# Editing an antibody against a bacterial NifU domain

Let's begin with the surface our antibody covers: two helical stretches and an adjoining loop, where charged side chains mingle with hydrophobic ones. They belong to a bacterial NIF system FeS cluster assembly NifU C-terminal domain-containing protein. Every structure and binding effect here is a computed prediction, with no measurement behind it.

The target sequence: MTKSPIQSEVERVLDAMRPVIQEDGGDIELVSVDEAGNVKIRFQGACVSCPSRAMTLQSLIERNLREYVPGFASVTAEEA

The starting antibody Fv: VH: QVQLQQSGPELVRPGASVKMSCKASGYTFTIDIFHWVKQRPGQALEWIGMIETDTGSATLNQKFRGKATLNVDKSSNTAYMQLSSLTSEDSAVYYCARTYGGKSYWGQGTTLTVSS VL: DIQMTQSPASLSASVGETVTITCRASENVGIFLTWYQQKQGKSPQLLVYNADTLAEGVPSRFSGSGSGTQFSLKINSLQPEDFGGYFCQHSLGEPLTFGGGTKLEVK

Folding the sequences together gives this model.
């Protein structure tokens, strides 16, 4: 099955961000992308134990998705 | 048609403050991010910071902390930047910019001249 | 802060030639590299985002490439309207640093 264009672009953006997040001792997992452009992620590692770091990373993720992924609507984080 | 209209040129003395605006029109409002950029004559662009229109949350380049203050008025779809304690180094063209869905929009620029 | 080193700073070329401009990031920025064109006295115009994706309305003679720390903008078969300023910007993390720019002039 071919991935939707928006899921492919979201995956590309998130994968490009992972090295920066991993330098902080954390990581992220893509949980889902729906047809309306709503993205769900899950933080891992050091990001789970520090809420202010998780908020900062989510803001960076959201900016990159909003500005550069056509069709993006929202990003939310699930608890680990 | 999306447009960003910036306020007109400013001529001010050192030590003063200035507030410039960037009014957005031509689209249905969503959560937006407005960027502010400085360009001195013949020089590269400098990123000043950004502000999220829904929350008013601003992020500044550390170089501009204490120099720039960003605000937004959602009811008028206008972003504002105030520059304080002006010196000749602040003489530049200042742009506001918005990117959404892979499309980028820039204001026409506001020219600030700080002259003693 | 991530430094963006752009080269060359100045480039002379004739209509019909192919040119390449490069940017190097001091740290890995993934694909978060944007190219702008800026004509004298005008606002910047988006050319390429996400390293290799052409913005809407940009002619196909422009192309971006690279990832990580090394990026290029290539302009095939230069047209008269292509002369002007070019610069890159990363957008991975704050501050969103710009390259020093390249002035592309007619020979």
């Amino acid at each position: 099955m071919t991935k939707s264009p928006i899921q492919s672009e979201v995956e590309r953006v998130l994968d490009a961000m992972r090295p920066v997040i991993q330098e902080d001792g954390g990581d992220i997992e893509l949980v889902s992308v729906d047809e309306a452009g709503n993205v769900k992620i899950r933080f891992q590692g050091a990001c789970v134990s520090c809420p202010s770091r998780a908020m900062t990373l989510q803001s960076l993720i959201e900016r990159n998705l909003r500005e550069y992924v056509p069709g993006f609507a929202s990003v939310t984080a699930e608890e680990a | 048609q999306v447009q960003l209209q910036q306020s007109g040129p400013e001529l001010v003395r050192p030590g003063a403050s200035v507030k410039m605006s960037c009014k957005a029109s031509g689209y249905t409002f969503t959560i937006d991010i407005f960027h502010w950029v400085k360009q001195r004559p013949g020089q590269a662009l400098e990123w000043i910071g950004m502000i999220e229109t829904d929350t008013g949350s601003a992020t500044l380049n550390q170089k501009f902390r204490g120099k720039a203050t960003l605000n937004v008025d959602k009811s008028s779809n206008t972003a504002y930047m105030q520059l304080s304690s002006l010196t000749s180094e602040d003489s530049a063209v200042y742009y506001c910019a918005r990117t959404y869905g892979g499309k980028s929009y820039w204001g026409q620029g506001t020219t600030l001249t700080v002259s003693s | 802060d991530i430094q963006m080193t752009q080269s060359p700073a100045s480039l002379s070329a004739s209509v019909g030639e192919t040119v390449t401009i490069t940017c190097r990031a001091s740290e890995n920025v993934g694909i978060f590299l944007t190219w702008y064109q800026q004509k004298q006295g005008k606002s910047p115009q988006l050319l390429v985002y996400n390293a290799d994706t052409l913005a809407e309305g940009v002619p196909s003679r422009f192309s971006g490439s690279g990832s990580g720390t090394q990026f290029s903008l290539k302009i095939n078969s230069l047209q008269p309207e292509d002369f002007g300023g070019y610069f890159c910007q990363h957008s991975l993390g704050e501050p969103l640093t710009f390259g020093g720019g390249t002035k592309l002039e007619v020979k």

H: and L: mark the antibody's heavy and light chains, each numbered sequentially; residues without a prefix are the target's. Each mutant is built from, and compared with, the best design so far: the incumbent.

## L:p.Phe32Met, L:p.Thr34Asp and L:p.Glu94Val

In CDR-L1, L:Phe32 rests against Val13, Ala16, Met17 and Asn64, while L:Thr34 grazes Tyr68. In CDR-L3, L:Glu94 brushes Leu60 and Arg63. The mutant scores below the incumbent. L:Asp34 hydrogen-bonds to Tyr68, but L:Met32 misses Val13 and Met17, and L:Val94 makes no lasting contact. Lost hydrophobic coverage may outweigh the new bond.

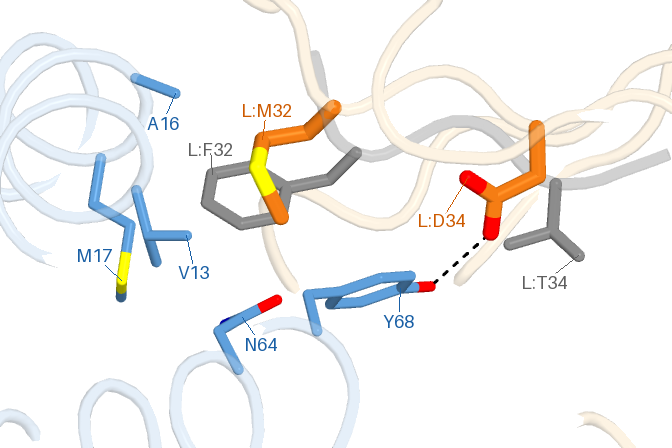
L:p.Phe32Met and L:p.Thr34Asp with Val13, Met17 and Tyr68; close-ups show old side chains gray, new ones orange and target residues blue. The close-ups each come from a single predicted structure, whose polar contacts are dashed; the text counts only contacts that most of the models share.

## H:p.Ile31Asp

H:Ile31, in CDR-H1, leans on Arg66. Predicted binding is essentially unchanged, and the incumbent stays. The aspartate gives up that packing and sits near the like-charged Glu62, so this position probably contributes little.

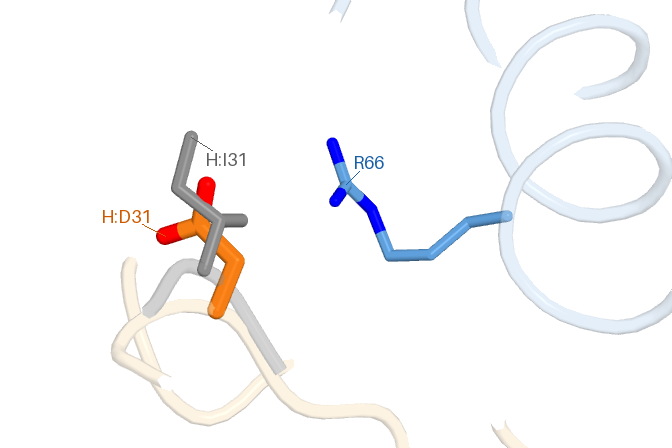
H:p.Ile31Asp beside Arg66.

## H:p.Tyr100Asp, H:p.Gly101Ser and L:p.Phe32Pro

In CDR-H3, H:Tyr100 lies against Arg66 and H:Gly101 bonds to it, backbone to backbone; L:Phe32 covers the patch around Val13. These edits are predicted to impair binding. H:Asp100 hardly reaches Arg66, H:Ser101 bonds to Glu67 instead, and L:Pro32 only skims the patch. Either loop could be responsible.

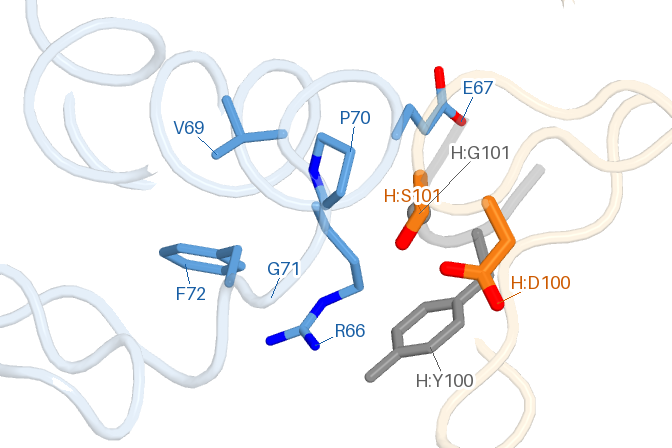
H:p.Tyr100Asp and H:p.Gly101Ser near Arg66, Glu67 and Pro70.

## H:p.Ile31Arg, H:p.Thr99Asp and L:p.Phe32Tyr

Here the original residues touch Arg66 (H:Ile31), Glu67 and Tyr68 (H:Thr99), and the hydrophobic patch (L:Phe32). The mutant scores far below the incumbent. No reliable complex emerges, so we can only speculate: both heavy-chain edits could bring like charges together.

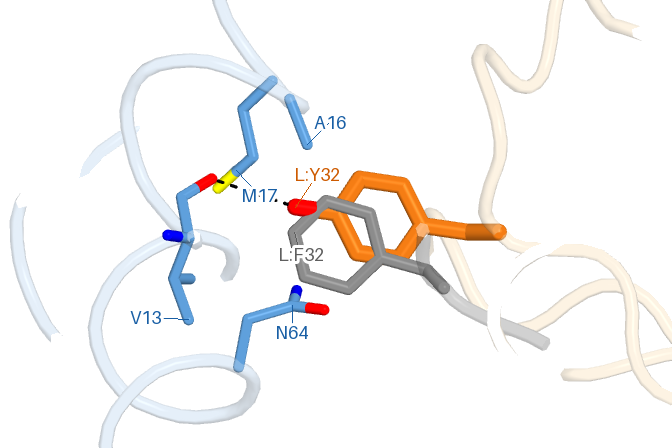
L:p.Phe32Tyr with Val13, Ala16, Met17 and Asn64.

## H:p.Ile31Val, H:p.Gly101Phe and L:p.Leu92Val

H:Ile31 and H:Gly101 both meet Arg66, and L:Leu92 nestles against Met17 and Val20. Predicted binding is severely impaired. The model cannot place the antibody with confidence; a bulky ring replacing glycine is one plausible cause.

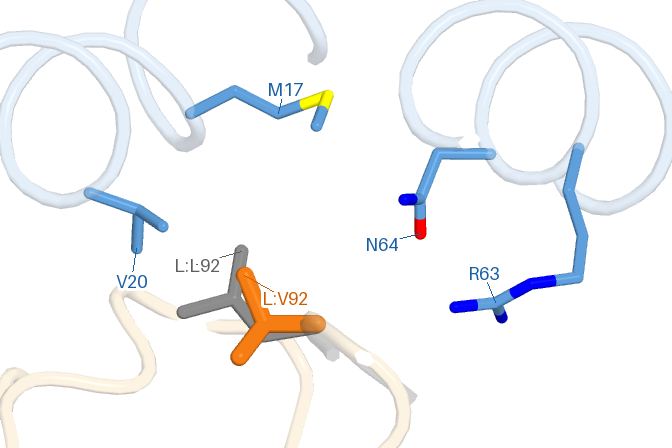
L:p.Leu92Val near Met17 and Val20.

## L:p.Asn28Asp

L:Asn28, in CDR-L1, makes glancing contact with Pro19. This mutant scores above the incumbent and replaces it. L:Asp28 merely brushes Val20, while L:Ser91 gains a hydrogen bond to Asn64. Any benefit seems indirect, since the aspartate's own contacts don't explain it.

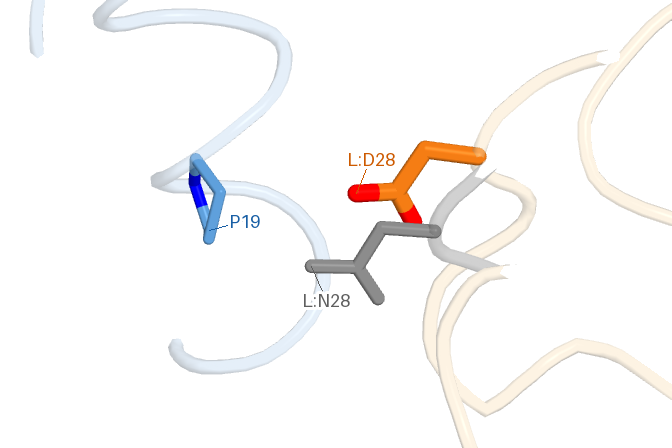
L:p.Asn28Asp beside Pro19.

## H:p.Gly101Asp, L:p.Ile31Phe and L:p.Ser91Thr

H:Gly101 now bonds to the backbones of both Arg66 and Glu67. L:Ile31 touches Arg12 and Ala16, and L:Ser91 hydrogen-bonds to Arg63 and Asn64. Together, the edits are predicted to impair binding greatly. L:Phe31 adds Val13 and L:Thr91 adds Tyr68, but H:Asp101 loses Arg66, and L:Asn50 lets go of Arg12. Those broken hydrogen bonds may matter more than the extra packing.

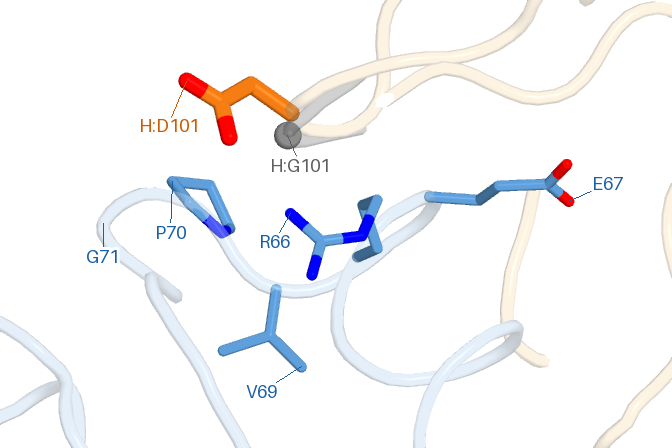
H:p.Gly101Asp with Arg66, Glu67 and Pro70.

## H:p.Thr99Tyr, L:p.Leu92Gly and L:p.Gly93Asn

H:Thr99 sits against Glu67 and Tyr68, L:Leu92 covers Met17 and Val20, and L:Gly93 skims Leu60 and Arg63. The result falls far below the incumbent. Without a trustworthy model of the complex, crowding at H:Tyr99 and lost leucine packing remain guesses.

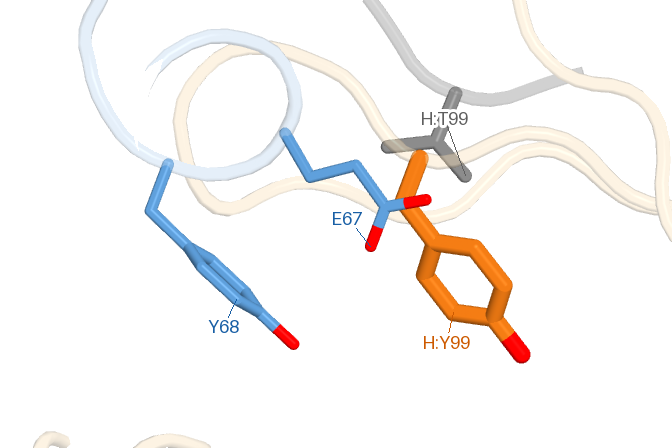
H:p.Thr99Tyr with Glu67 and Tyr68.

## H:p.Gly101Asp, L:p.Ser91Asp and L:p.Gly93Ala

H:Gly101 holds Arg66 and Glu67, L:Ser91 holds Arg63 and Asn64, and L:Gly93 just reaches Leu60 and Arg63. We get a large predicted impairment. H:Asp101 loses both backbone bonds. L:Asp91 trades Asn64 for Tyr68 and approaches Glu67, which probably repels it. L:Ala93 changes little.

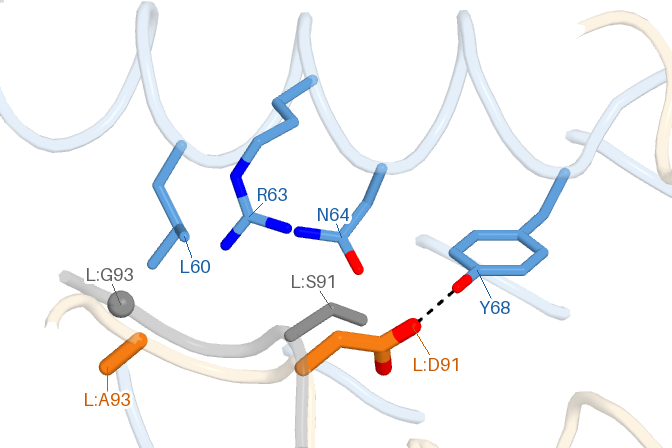
L:p.Ser91Asp and L:p.Gly93Ala near Leu60, Arg63, Asn64 and Tyr68.

## H:p.Gly101Ala

Now we add just a methyl group to H:Gly101, the backbone partner of Arg66 and Glu67. The mutant scores below the incumbent. Both bonds survive and alanine touches Pro70, so the contacts don't explain the drop. Perhaps the loop needs a backbone shape that glycine adopts most easily.

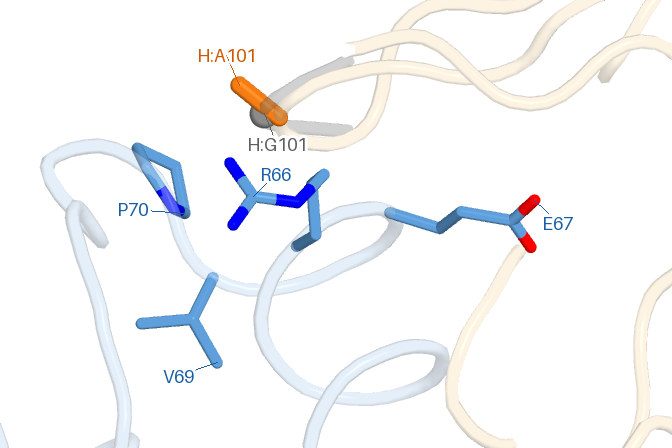
H:p.Gly101Ala with Arg66, Glu67 and Pro70.

## H:p.Gly101Asn

The same glycine, bonded to Arg66 and Glu67, becomes a polar asparagine. This is predicted to impair binding. H:Asn101 meets Pro70 and keeps only the Glu67 bond, suggesting that a side chain hinders the loop's close approach.

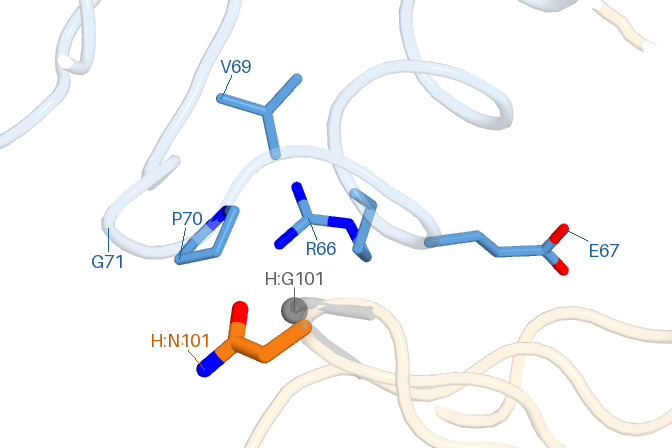
H:p.Gly101Asn with Arg66, Glu67 and Pro70.

## L:p.Ser91Lys

L:Ser91 bonds to Arg63 and Asn64, with the acidic Glu67 nearby. Lysine here scores far below the incumbent. It forms a salt bridge with Glu67 but loses Asn64, while H:Tyr100 and H:Gly101 release Arg66. The long side chain apparently unsettles the surrounding interface.

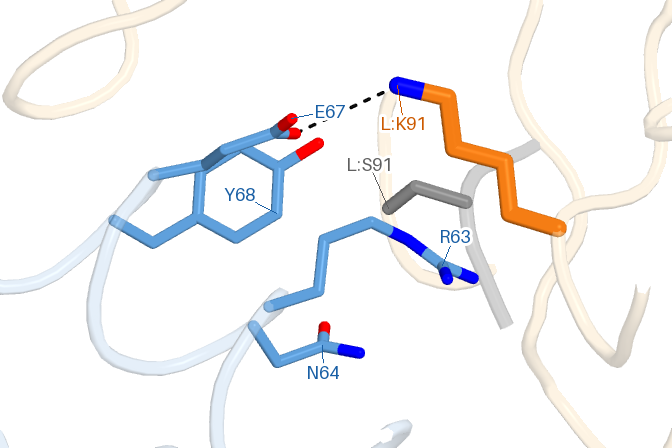
L:p.Ser91Lys among Arg63, Asn64, Glu67 and Tyr68.

## H:p.His35Asp

H:His35, in CDR-H1, hydrogen-bonds to Glu67. The predicted effect is a severe impairment. Aspartate pairs with Arg63, but it puts a negative charge beside Glu67, and H:Met50 and L:Ser91 lose their contacts with Arg63. The salt bridge likely cannot repay swapping a hydrogen bond for repulsion.

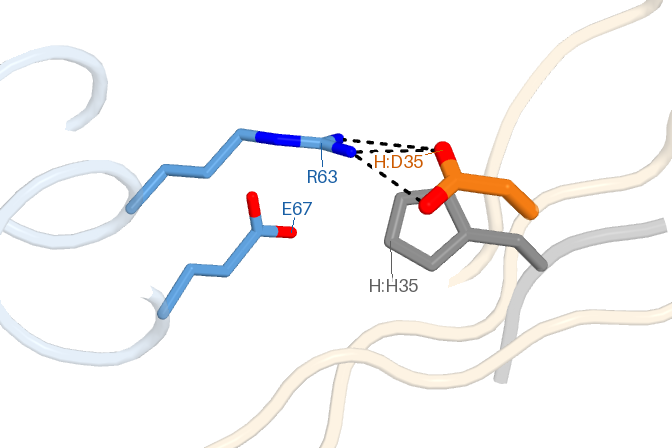
H:p.His35Asp with Arg63 and Glu67.

## H:p.Glu52Asp, H:p.Tyr100Ile and L:p.Ser91Thr

H:Glu52, in CDR-H2, has no persistent target contact. H:Tyr100 rests on Arg66, and L:Ser91 bonds to Arg63 and Asn64. This combination is predicted to improve binding and becomes the incumbent.

H:Asp52 remains detached, and H:Ile100 only grazes Arg66 and Glu67. L:Thr91 keeps serine's bonds and, along with L:Thr34, presses against Tyr68. L:Leu92 exchanges Met17 packing for a backbone hydrogen bond to Arg63. Threonine's extra methyl may tighten the fit, but no mutant isolates it, and it also appeared in a much lower-scoring combination.

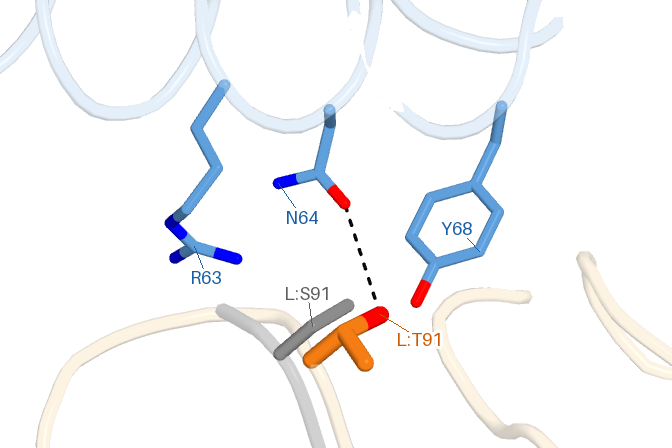
L:p.Ser91Thr with Arg63, Asn64 and Tyr68.

## H:p.Ile33Tyr, H:p.Thr99Ile and L:p.Asp28Asn

H:Ile33 leans on Arg63, H:Thr99 touches Glu67 and Tyr68, and L:Asp28 now has no regular partner. The mutant scores level with the incumbent, which we keep. H:Tyr33 adds a hydrogen bond to Glu62, H:Ile99 preserves threonine's packing, and L:Asn28 stays clear. The edits may each be neutral or may offset one another.

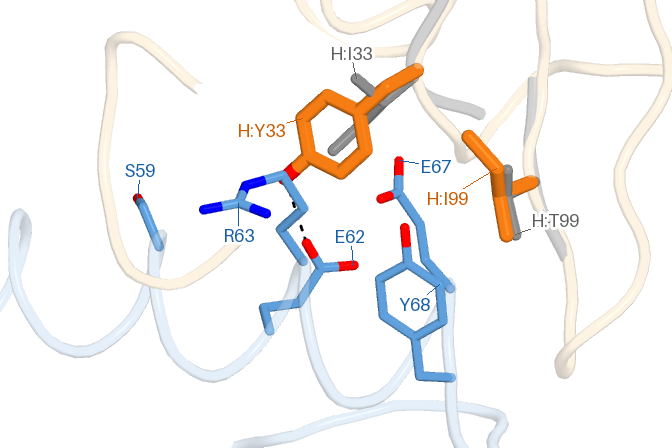
H:p.Ile33Tyr and H:p.Thr99Ile near Glu62, Arg63, Glu67 and Tyr68.

## H:p.Ile33Tyr

What about replacing only H:Ile33, which lies against Arg63? Predicted binding holds steady, so the incumbent remains. Tyrosine also rests on Arg63, this time without the Glu62 bond. Either side chain seems adequate for covering the arginine.

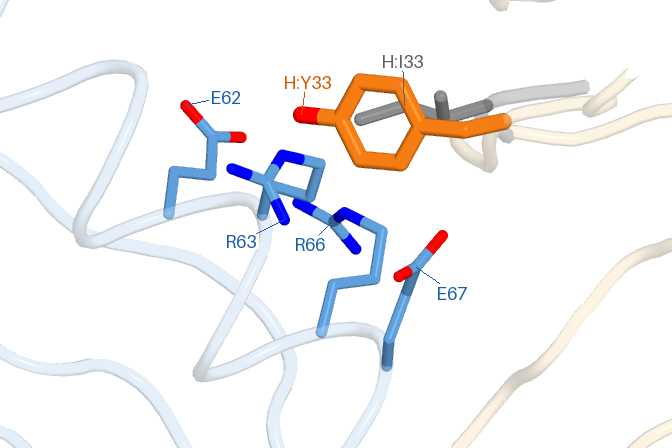
H:p.Ile33Tyr near Glu62 and Arg63.

## H:p.Gly102Tyr, L:p.Phe32Pro and L:p.Leu96Asp

H:Gly102 bonds to the backbone of Glu67, L:Phe32 covers the hydrophobic patch, and L:Leu96 lies along Arg63. The mutant lands far below the incumbent. Its placement is too uncertain to read contacts from, though each edit could disrupt a different part of the interface.

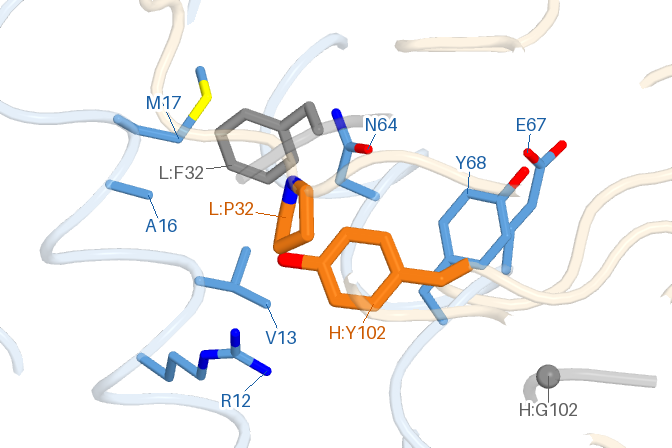
H:p.Gly102Tyr and L:p.Phe32Pro, laid onto the incumbent's pose, near Val13, Met17, Glu67 and Tyr68.

## L:p.Asp52Trp

L:Asp52, in CDR-L2, forms a salt bridge with Arg12. Tryptophan is predicted to impair binding sharply. It scarcely reaches Arg12, and the bonds from L:Asn50 to Arg12 and from L:Thr91 to Asn64 disappear. The charge pair probably anchors this side of the antibody.

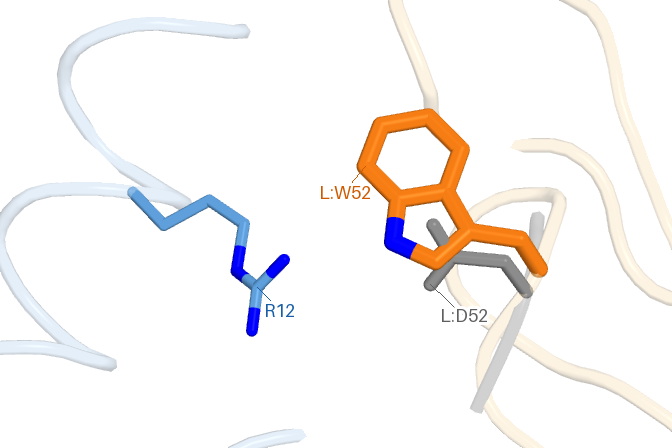
L:p.Asp52Trp beside Arg12.

## What this target wants

The best design carries L:p.Asn28Asp, H:p.Glu52Asp, H:p.Tyr100Ile and L:p.Ser91Thr. It scores far above the start, and its interface is modelled with confidence.

Its sequence: VH: QVQLQQSGPELVRPGASVKMSCKASGYTFTIDIFHWVKQRPGQALEWIGMIDTDTGSATLNQKFRGKATLNVDKSSNTAYMQLSSLTSEDSAVYYCARTIGGKSYWGQGTTLTVSS VL: DIQMTQSPASLSASVGETVTITCRASEDVGIFLTWYQQKQGKSPQLLVYNADTLAEGVPSRFSGSGSGTQFSLKINSLQPEDFGGYFCQHTLGEPLTFGGGTKLEVK

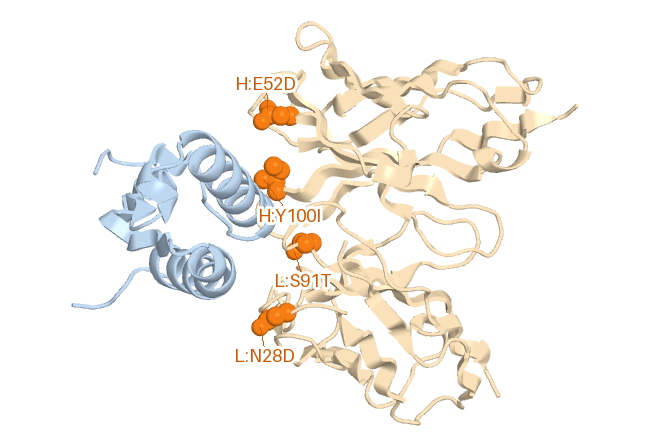
The final complex, with the target pale blue, the antibody pale orange and side chains differing from the start as orange spheres.

So what should we take away? Single edits give the clearest evidence. The predictions favor an acidic L:Asp52 facing Arg12, a hydrogen-bonding H:His35 facing Glu67, and H:Gly101 against the backbone of Arg66 and Glu67. Beside Arg63 and Asn64, they favor a small, neutral hydroxyl side chain, L:Ser91 or L:Thr91. They also favor L:Asp28, for unclear reasons.

Combined edits suggest, less firmly, keeping H:Gly102, a compact H:Thr99 or H:Ile99, and hydrophobic cover from L:Phe32 over Val13 and Met17, L:Leu92 over Val20, and L:Leu96 along Arg63. H:Ile31 and H:Ile33 look more forgiving.

The predictions argue against replacing H:Gly101, removing Arg12's acidic partner, placing an acid beside Glu67, or pursuing a new salt bridge at the expense of existing hydrogen bonds.